# Nanobody recognition of a Shewanella DUF3024 protein

A binder at this site has to cover greasy side chains while satisfying the charged and polar groups scattered among them. Burying the former releases water favorably, but burying the latter without partners is costly. The target is a DUF3024 domain-containing protein from an unclassified Shewanella, possibly a single domain of it.

Target sequence: MAISEFEIKRCEKELDKFIDEHRPPVHVRDQLDISYQIENQSVVLFEIRANFRNPSEKLDIPIAKATYVKTQKVWKIYWQKSDLKWHVYEPVATVKHLEDFLNVVGQNEYDCFFS

Starting nanobody (VHH): QVQLQESGGGLVQAGGSLRLSCAASRSIFSGFLMNWYRQPPGMQRELVATIGRFGETRYADSVKGRFTISRDRARNTVYLQMNSLKPEDTGVYYCNAVPLIVRKGEEPDYWGQGTQVTVSS

Modelled complex:
Amino acid sequence: MAISEFEIKRCEKELDKFIDEHRPPVHVRDQLDISYQIENQSVVLFEIRANFRNPSEKLDIPIAKATYVKTQKVWKIYWQKSDLKWHVYEPVATVKHLEDFLNVVGQNEYDCFFS
Amino acid sequence: QVQLQESGGGLVQAGGSLRLSCAASRSIFSGFLMNWYRQPPGMQRELVATIGRFGETRYADSVKGRFTISRDRARNTVYLQMNSLKPEDTGVYYCNAVPLIVRKGEEPDYWGQGTQVTVSS
């Protein structure tokens, strides 16, 4: 999938739905939330949390990334380990559709994306 | 699904101490924000203390310096150590667990049933 302006809007619609369905409840959103960013051929999901030293300041912590590989027509799934580098998510390394990536993260079956 | 069970409440004289425990039915370290709330008699529930995924802590101004939130990963338990207790600290104390990502078909967060703390003068 080439990420054109029109395709970006389709991705945003799917991502907005994911955020709406999976974000923490309202009473904690000043402390904890989730968000996304679309960059080039990648979608990155973030944890948003308050900086405990300055609660009005927010920190964006990467959770998971999907990068579209147009030659293979798949999304490669990555997670960020404690070394702050992106590693292939070995339980499900590739998926065909962005929705499949979002389902993988939403289930978090192996607890990789937060540990 | 996570079930939370608070314990350690009771009657204590002003100046005394209590330690509340919140035991979870499964691991709470895979992306949960853990809170203690309290509901004073006739008042709305209020946040008391928070411990985040990385061990960072926050406290309400009214308890800062007297209360300490902590956790024991091996026991799946969060604690609230309450020192120098005042009559104003009287209320029902609730444990709350909030997942970073709410799974489809599951609760948006989890609450215990509460434990009564009564501080007599």
């Amino acid at each position: 999938m080439a990420i054109s302006e029109f395709e970006i809007k389709r991705c945003e619609k799917e991502l907005d739905k994911f955020i709406d369905e999976h974000r923490p409840p309202v009473h904690v959103r000043d402390q904890l939330d989730i968000s996304y960013q679309i960059e080039n051929q990648s979608v990155v999901l973030f944890e948003i949390r308050a900086n405990f030293r300055n609660p009005s300041e927010k920190l964006d912590i990467p959770i998971a990334k999907a990068t579209y590989v147009k030659t293979q027509k798949v999304w490669k799934i990555y997670w960020q380990k404690s070394d702050l580098k992106w590693h292939v998510y070995e339980p499900v390394a590739t998926v065909k559709h962005l929705e499949d990536f979002l389902n993988v993260v939403g289930q978090n079956e192996y607890d990789c994306f937060f540990s | 699904q996570v079930q939370l069970q608070e314990s350690g409440g009771g009657l204590v004289q002003a100046g005394g101490s209590l330690r509340l425990s919140c035991a979870a039915s499964r691991s709470i370290f895979s992306g949960f924000l853990m809170n203690w709330y309290r509901q004073p008699p006739g008042m709305q529930r209020e946040l008391v203390a928070t411990i985040g995924r990385f061990g960072e802590t926050r406290y309400a101004d009214s308890v800062k310096g007297r209360f300490t939130i902590s956790r024991d990963r091996a026991r799946n338990t969060v604690y609230l150590q309450m020192n120098s207790l005042k009559p104003e600290d009287t209320g029902v104390y609730y444990c709350n667990a909030v997942p970073l990502i709410v799974r489809k078909g599951e609760e948006p967060d989890y609450w215990g049933q509460g434990t009564q703390v009564t501080v007599s003068s």

All structures and binding effects here are computed, not measured. Numbering is sequential along each chain and follows no antibody scheme. Each mutant is compared with its parent, the best design up to that point. Residues belong to the nanobody unless marked as the target's.

## CDR2 and the neighboring loops

Arg53Val/Arg58Leu is predicted to impair binding. In the parent's CDR2, Arg53 forms a salt bridge with target Glu47 and rests against target Phe114, while Arg58 only grazes target Gln31. The mutant cannot be placed reliably. Valine's inability to pair with a carboxylate is a plausible cause, though two arginines leave together.

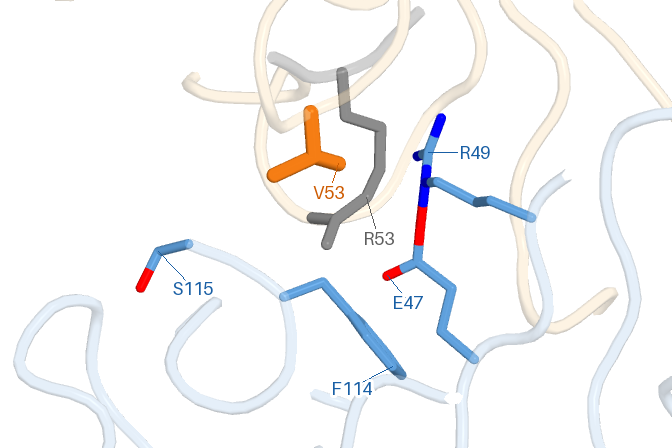
Arg53Val near target Glu47, Arg49 and Phe114, with the old side chain gray, the new one orange and target residues blue. Throughout, dashed lines are the polar contacts of just the one model drawn; the description keeps to bonds found in a majority of the models.

With Gly31Phe/Leu33Ile/Asn35Arg/Leu100Ile, the modelled grip is far looser, and no dependable binding mode emerges. The parent's Leu33 in CDR1 covers target Val28 and Leu32, and Leu100 in CDR3 meets target Leu32, Ile34, Glu47, Ile63 and Phe114. Both leucines are reshaped while two marginal positions gain bulk, so no single mutation can be blamed.

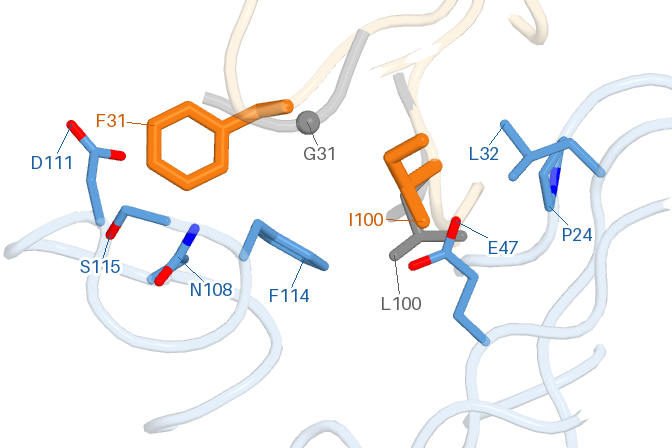
Leu100Ile and Gly31Phe laid onto the parent's pose, near target Leu32, Glu47 and Phe114.

For Arg53Tyr, predicted engagement drops sharply and the pose becomes uncertain. Tyrosine could in principle lie against target Phe114, but it offers target Glu47 no positive charge.

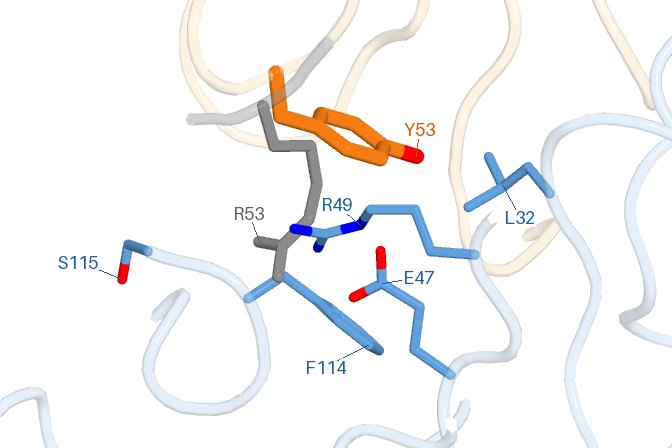
Arg53Tyr with target Glu47, Arg49 and Phe114.

Ser30Gly/Pro99Ile is expected to lower affinity, and its orientation on the target is unresolved. Glycine lacks the hydroxyl with which Ser30 in CDR1 can hydrogen-bond to target Asp111. Pro99 in CDR3 only brushes target Pro24 and Leu32, but either mutation might loosen its loop.

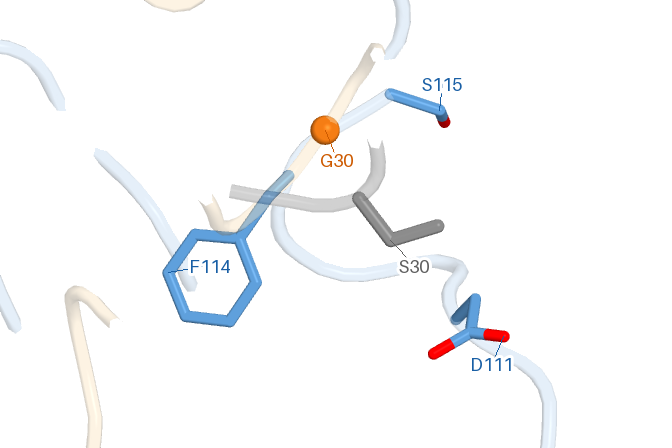
Ser30Gly beside target Asp111 and Phe114.

Arg53Gln brings a large predicted loss, again without a trustworthy pose. Glutamine can donate hydrogen bonds but is shorter and neutral, which suggests that polarity alone cannot replace the salt bridge to target Glu47.

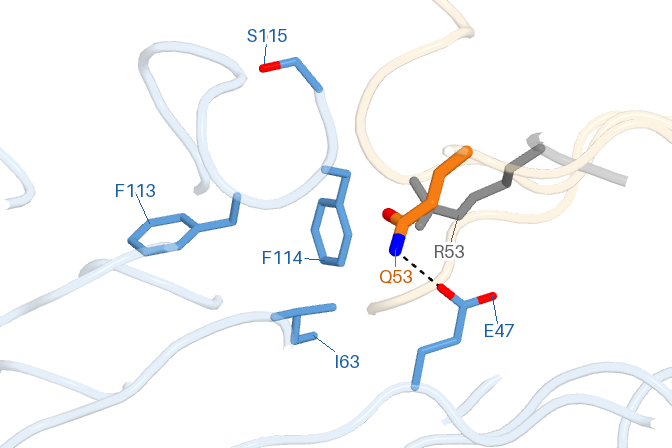
Arg53Gln with target Glu47, Ile63 and Phe114.

The affinity of Gly31Asn/Phe54Trp/Val102Thr/Asp109Val probably sinks far below the parent's. In the parent, Phe54 lies against target Arg49 and Ile61, Val102 hydrogen-bonds through its backbone to target His22, and Asp109 hydrogen-bonds to target His27. A larger ring at 54 or a nonpolar residue at 109 could be responsible, but no reliable complex is available to tell.

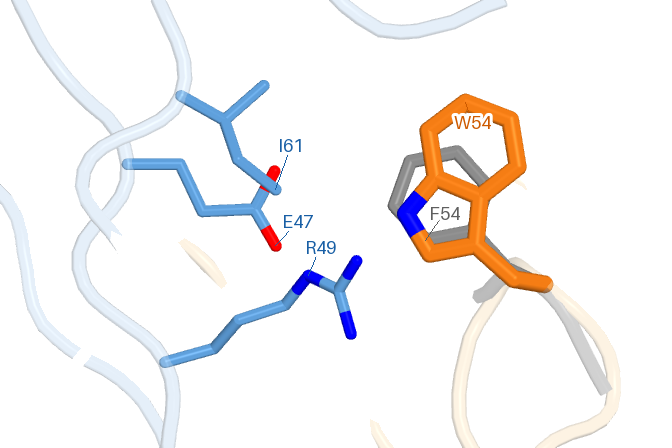
Phe54Trp laid onto the parent's pose, near target Glu47, Arg49 and Ile61.

## CDR3 and the hydrophobic patch

Computed binding under Pro99Ile alone is impaired, with no settled pose. The proline's faint contacts do not explain this, so its ring may serve to hold CDR3 in shape. This mutation could also account for the earlier loss alongside Ser30Gly.

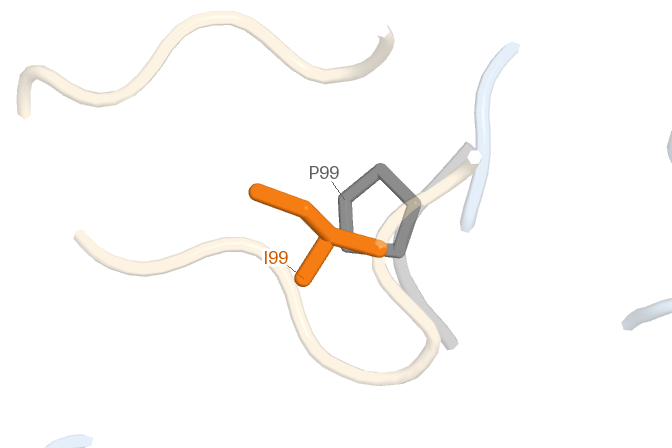
Pro99Ile, with no target residue close enough to draw.

Leu100Val has a tighter predicted grip and becomes the parent. Valine keeps target Leu32, Glu47 and Phe114 but no longer reaches target Ile34 and Ile63. Since contacts are only given up, the gain may come from a compact, β-branched residue letting the loop seat more comfortably.

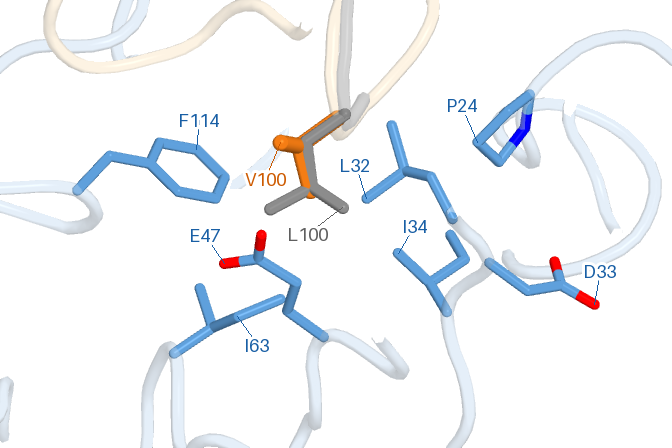
Leu100Val among target Leu32, Ile34, Glu47, Ile63 and Phe114.

Asp109Glu improves modelled engagement and is carried forward. Like aspartate, glutamate touches target Pro25 and hydrogen-bonds to target His27, but it also packs against that histidine. The extra methylene plausibly gives better reach, although Val98 loses contact with target Pro25.

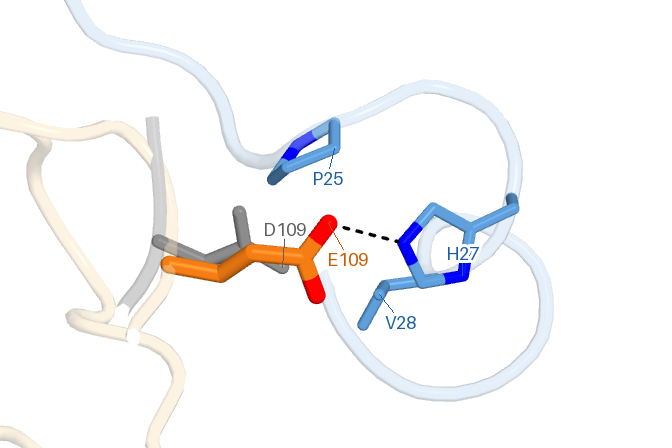
Asp109Glu with target Pro25, His27 and Val28.

## Around target Leu32 and Arg49

Leu33Tyr/Arg53Lys/Ile101Val/Val102Glu is expected to lower affinity greatly and yields no credible placement. In the parent, Leu33 covers target Leu32, Ile101 meets target Phe18, His22 and Phe114, and Arg53 now also hydrogen-bonds to the backbone of target Phe114. Lysine keeps the charge but has fewer donors, though the other mutations prevent a verdict on it.

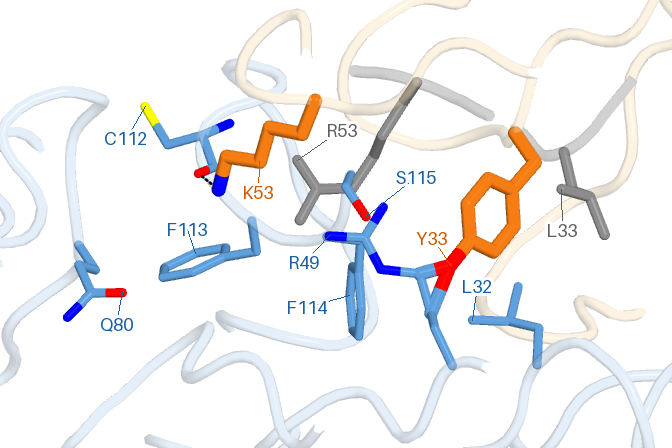
Arg53Lys and Leu33Tyr near target Leu32, Arg49 and Phe114.

Val100Tyr/Pro108Met gives a predicted loss. Tyrosine touches the same target residues as valine, and methionine takes over proline's contact with target Pro25. The contacts leave the result unexplained, although crowding at 100 would fit valine's advantage over leucine.

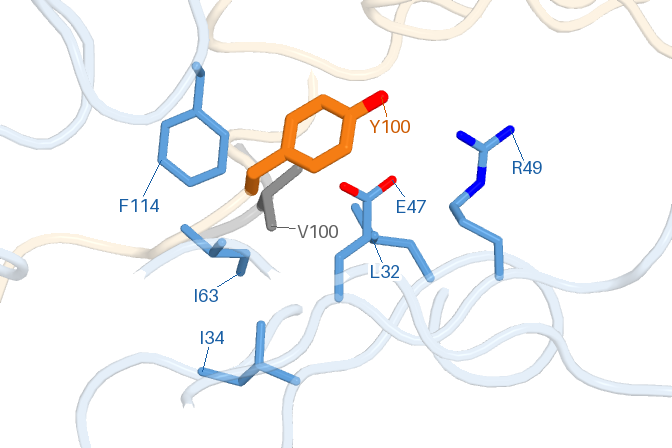
Val100Tyr near target Leu32, Glu47 and Phe114.

Affinity probably falls far below the parent's with Leu33Glu/Arg58Leu/Ile101Met/Val102Asn, whose pose is indeterminate. Position 33 faces target Leu32, a poor partner for a carboxylate, and both CDR3 residues against target His22 change as well. Their separate effects are unknown.

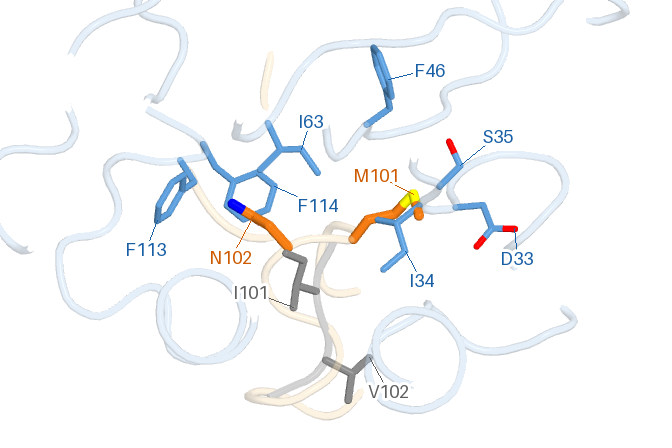
Ile101Met and Val102Asn laid onto the parent's pose, with target Ile34, Ile63 and Phe114.

Predicted binding under Leu33Trp is impaired. The indole keeps leucine's contact with target Leu32 and adds target Gln31, so the extra bulk may fit poorly despite touching more.

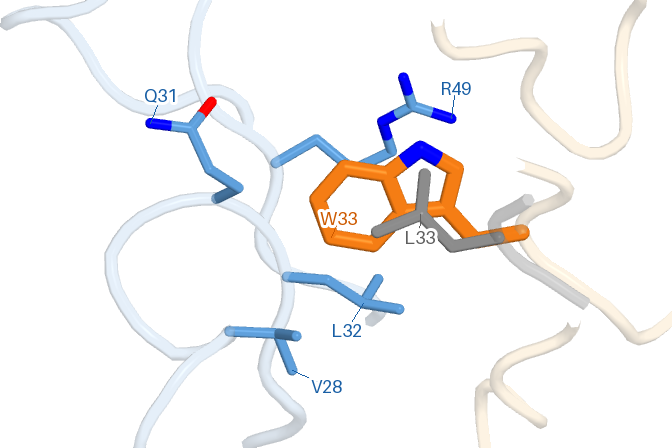
Leu33Trp with target Val28, Gln31 and Leu32.

Glu56Asp/Arg58Gln tightens the modelled grip, and both mutations enter the parent. Asp56 preserves the salt bridge to target Arg49 while packing less against it. Where Arg58 made only glancing contacts, Gln58 hydrogen-bonds to the backbone of target Ala50 and Phe52 and lies against target Asn51 and Phe52. An amide suits exposed backbone, but neither mutation is tested alone. Elsewhere, CDR1 gains contacts, while Arg53 and Arg103 each lose a hydrogen bond to target backbone.

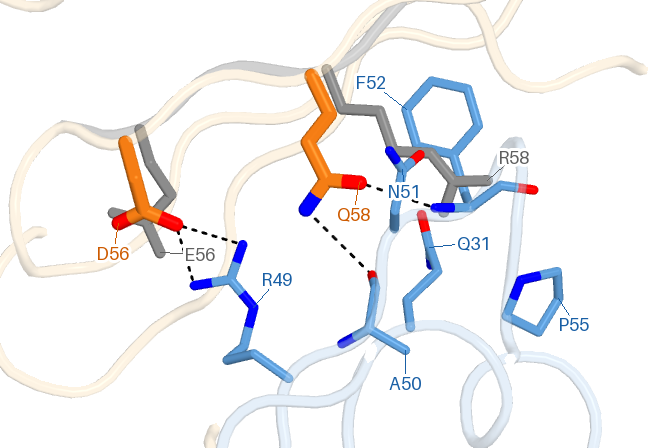
Arg58Gln and Glu56Asp beside target Arg49, Ala50, Asn51 and Phe52.

## The outer stretch of CDR3

Glu107Asp leaves predicted engagement comparable to the parent's and is not adopted. Neither acid holds a steady contact with the target. Arg103 regains a hydrogen bond to the backbone of target Gln107, while Ser27 loses one to target Asp111.

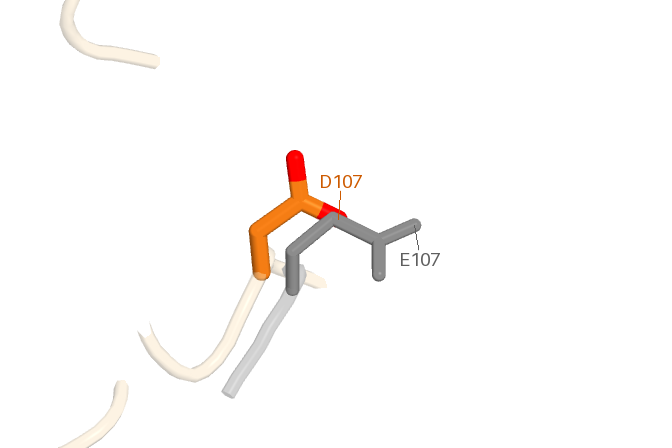
Glu107Asp, with no target residue within drawing distance.

Asn35Gln/Val102Pro/Lys104Pro/Pro108Ser is expected to raise affinity and becomes the parent. Pro102 still rests on target His22, though valine's backbone hydrogen bonds are gone. Pro104 meets target Gln107, whereas lysine only skimmed target Glu21 and His22. Ser108 stays against target Pro25, and Gln35 remains marginal. Elsewhere, Tyr37 hydrogen-bonds to target His27 and Arg53 to the backbone of target Phe114 and Ser115, while CDR1 sheds contacts. The new prolines may preorganize CDR3, but the credit belongs to the whole set.

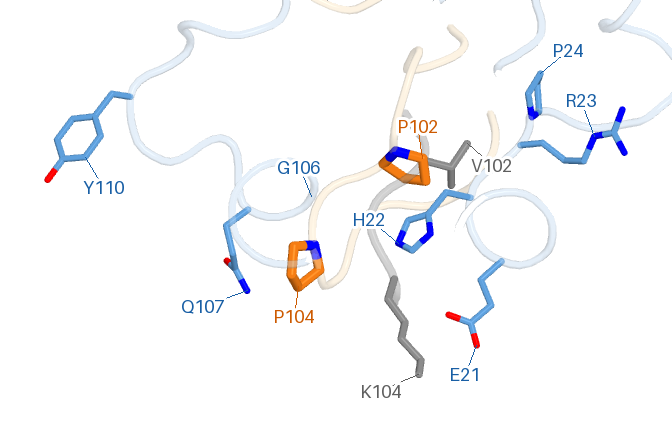
Val102Pro and Lys104Pro near target Glu21, His22 and Gln107.

Ser108Ile makes no appreciable difference to predicted binding, so serine stays. Both residues touch target Pro25, which suggests that added hydrophobic bulk earns little here.

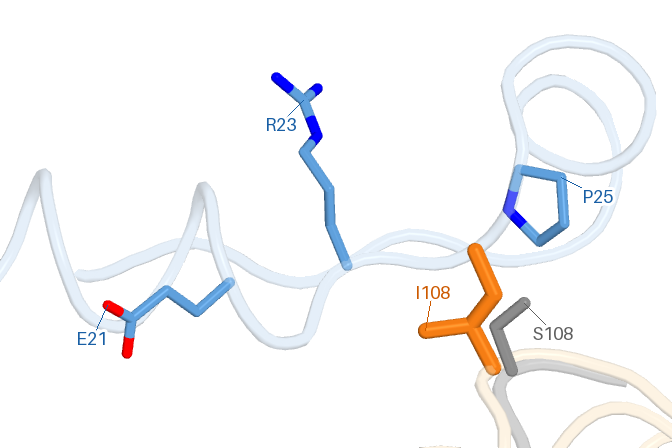
Ser108Ile with target Glu21, Arg23 and Pro25.

## The interface as a whole

The best design carries Asn35Gln/Glu56Asp/Arg58Gln/Leu100Val/Val102Pro/Lys104Pro/Pro108Ser/Asp109Glu. It is predicted to bind far better than the starting nanobody, and its interface is modelled with confidence.

Final sequence: QVQLQESGGGLVQAGGSLRLSCAASRSIFSGFLMQWYRQPPGMQRELVATIGRFGDTQYADSVKGRFTISRDRARNTVYLQMNSLKPEDTGVYYCNAVPVIPRPGEESEYWGQGTQVTVSS

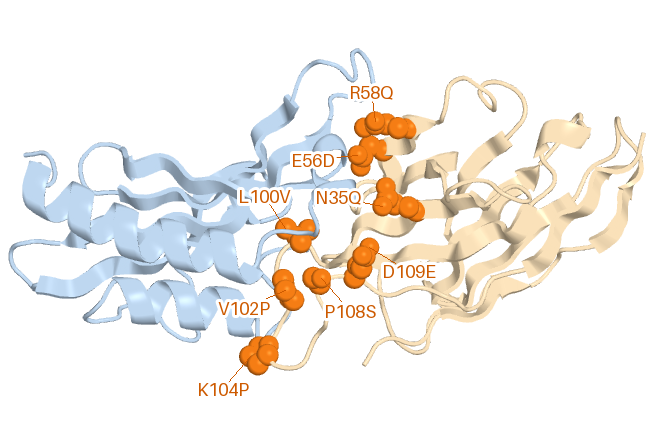
The final complex, with the target pale blue, the nanobody pale orange and side chains that differ from the start as orange spheres.

The predictions favor a modestly sized hydrophobic center, with Leu33, Val98, Val100 and Ile101 covering target Phe18, Val28, Leu32, Ile34 and Phe114. Around it they favor matched polar partners: arginine at 53 for target Glu47, an acid at 56 for target Arg49, and glutamate at 109 for target His27. Gln58, facing target backbone, and the prolines at 102 and 104 are supported only in combination with other mutations. Positions 107 and 108 tolerate the single swaps tried.

The models argue against neutral residues at 53, replacing Pro99, and tryptophan at 33, and more tentatively against bulk at 100. On this surface, fit and charge pairing appear to matter more than how much a side chain touches.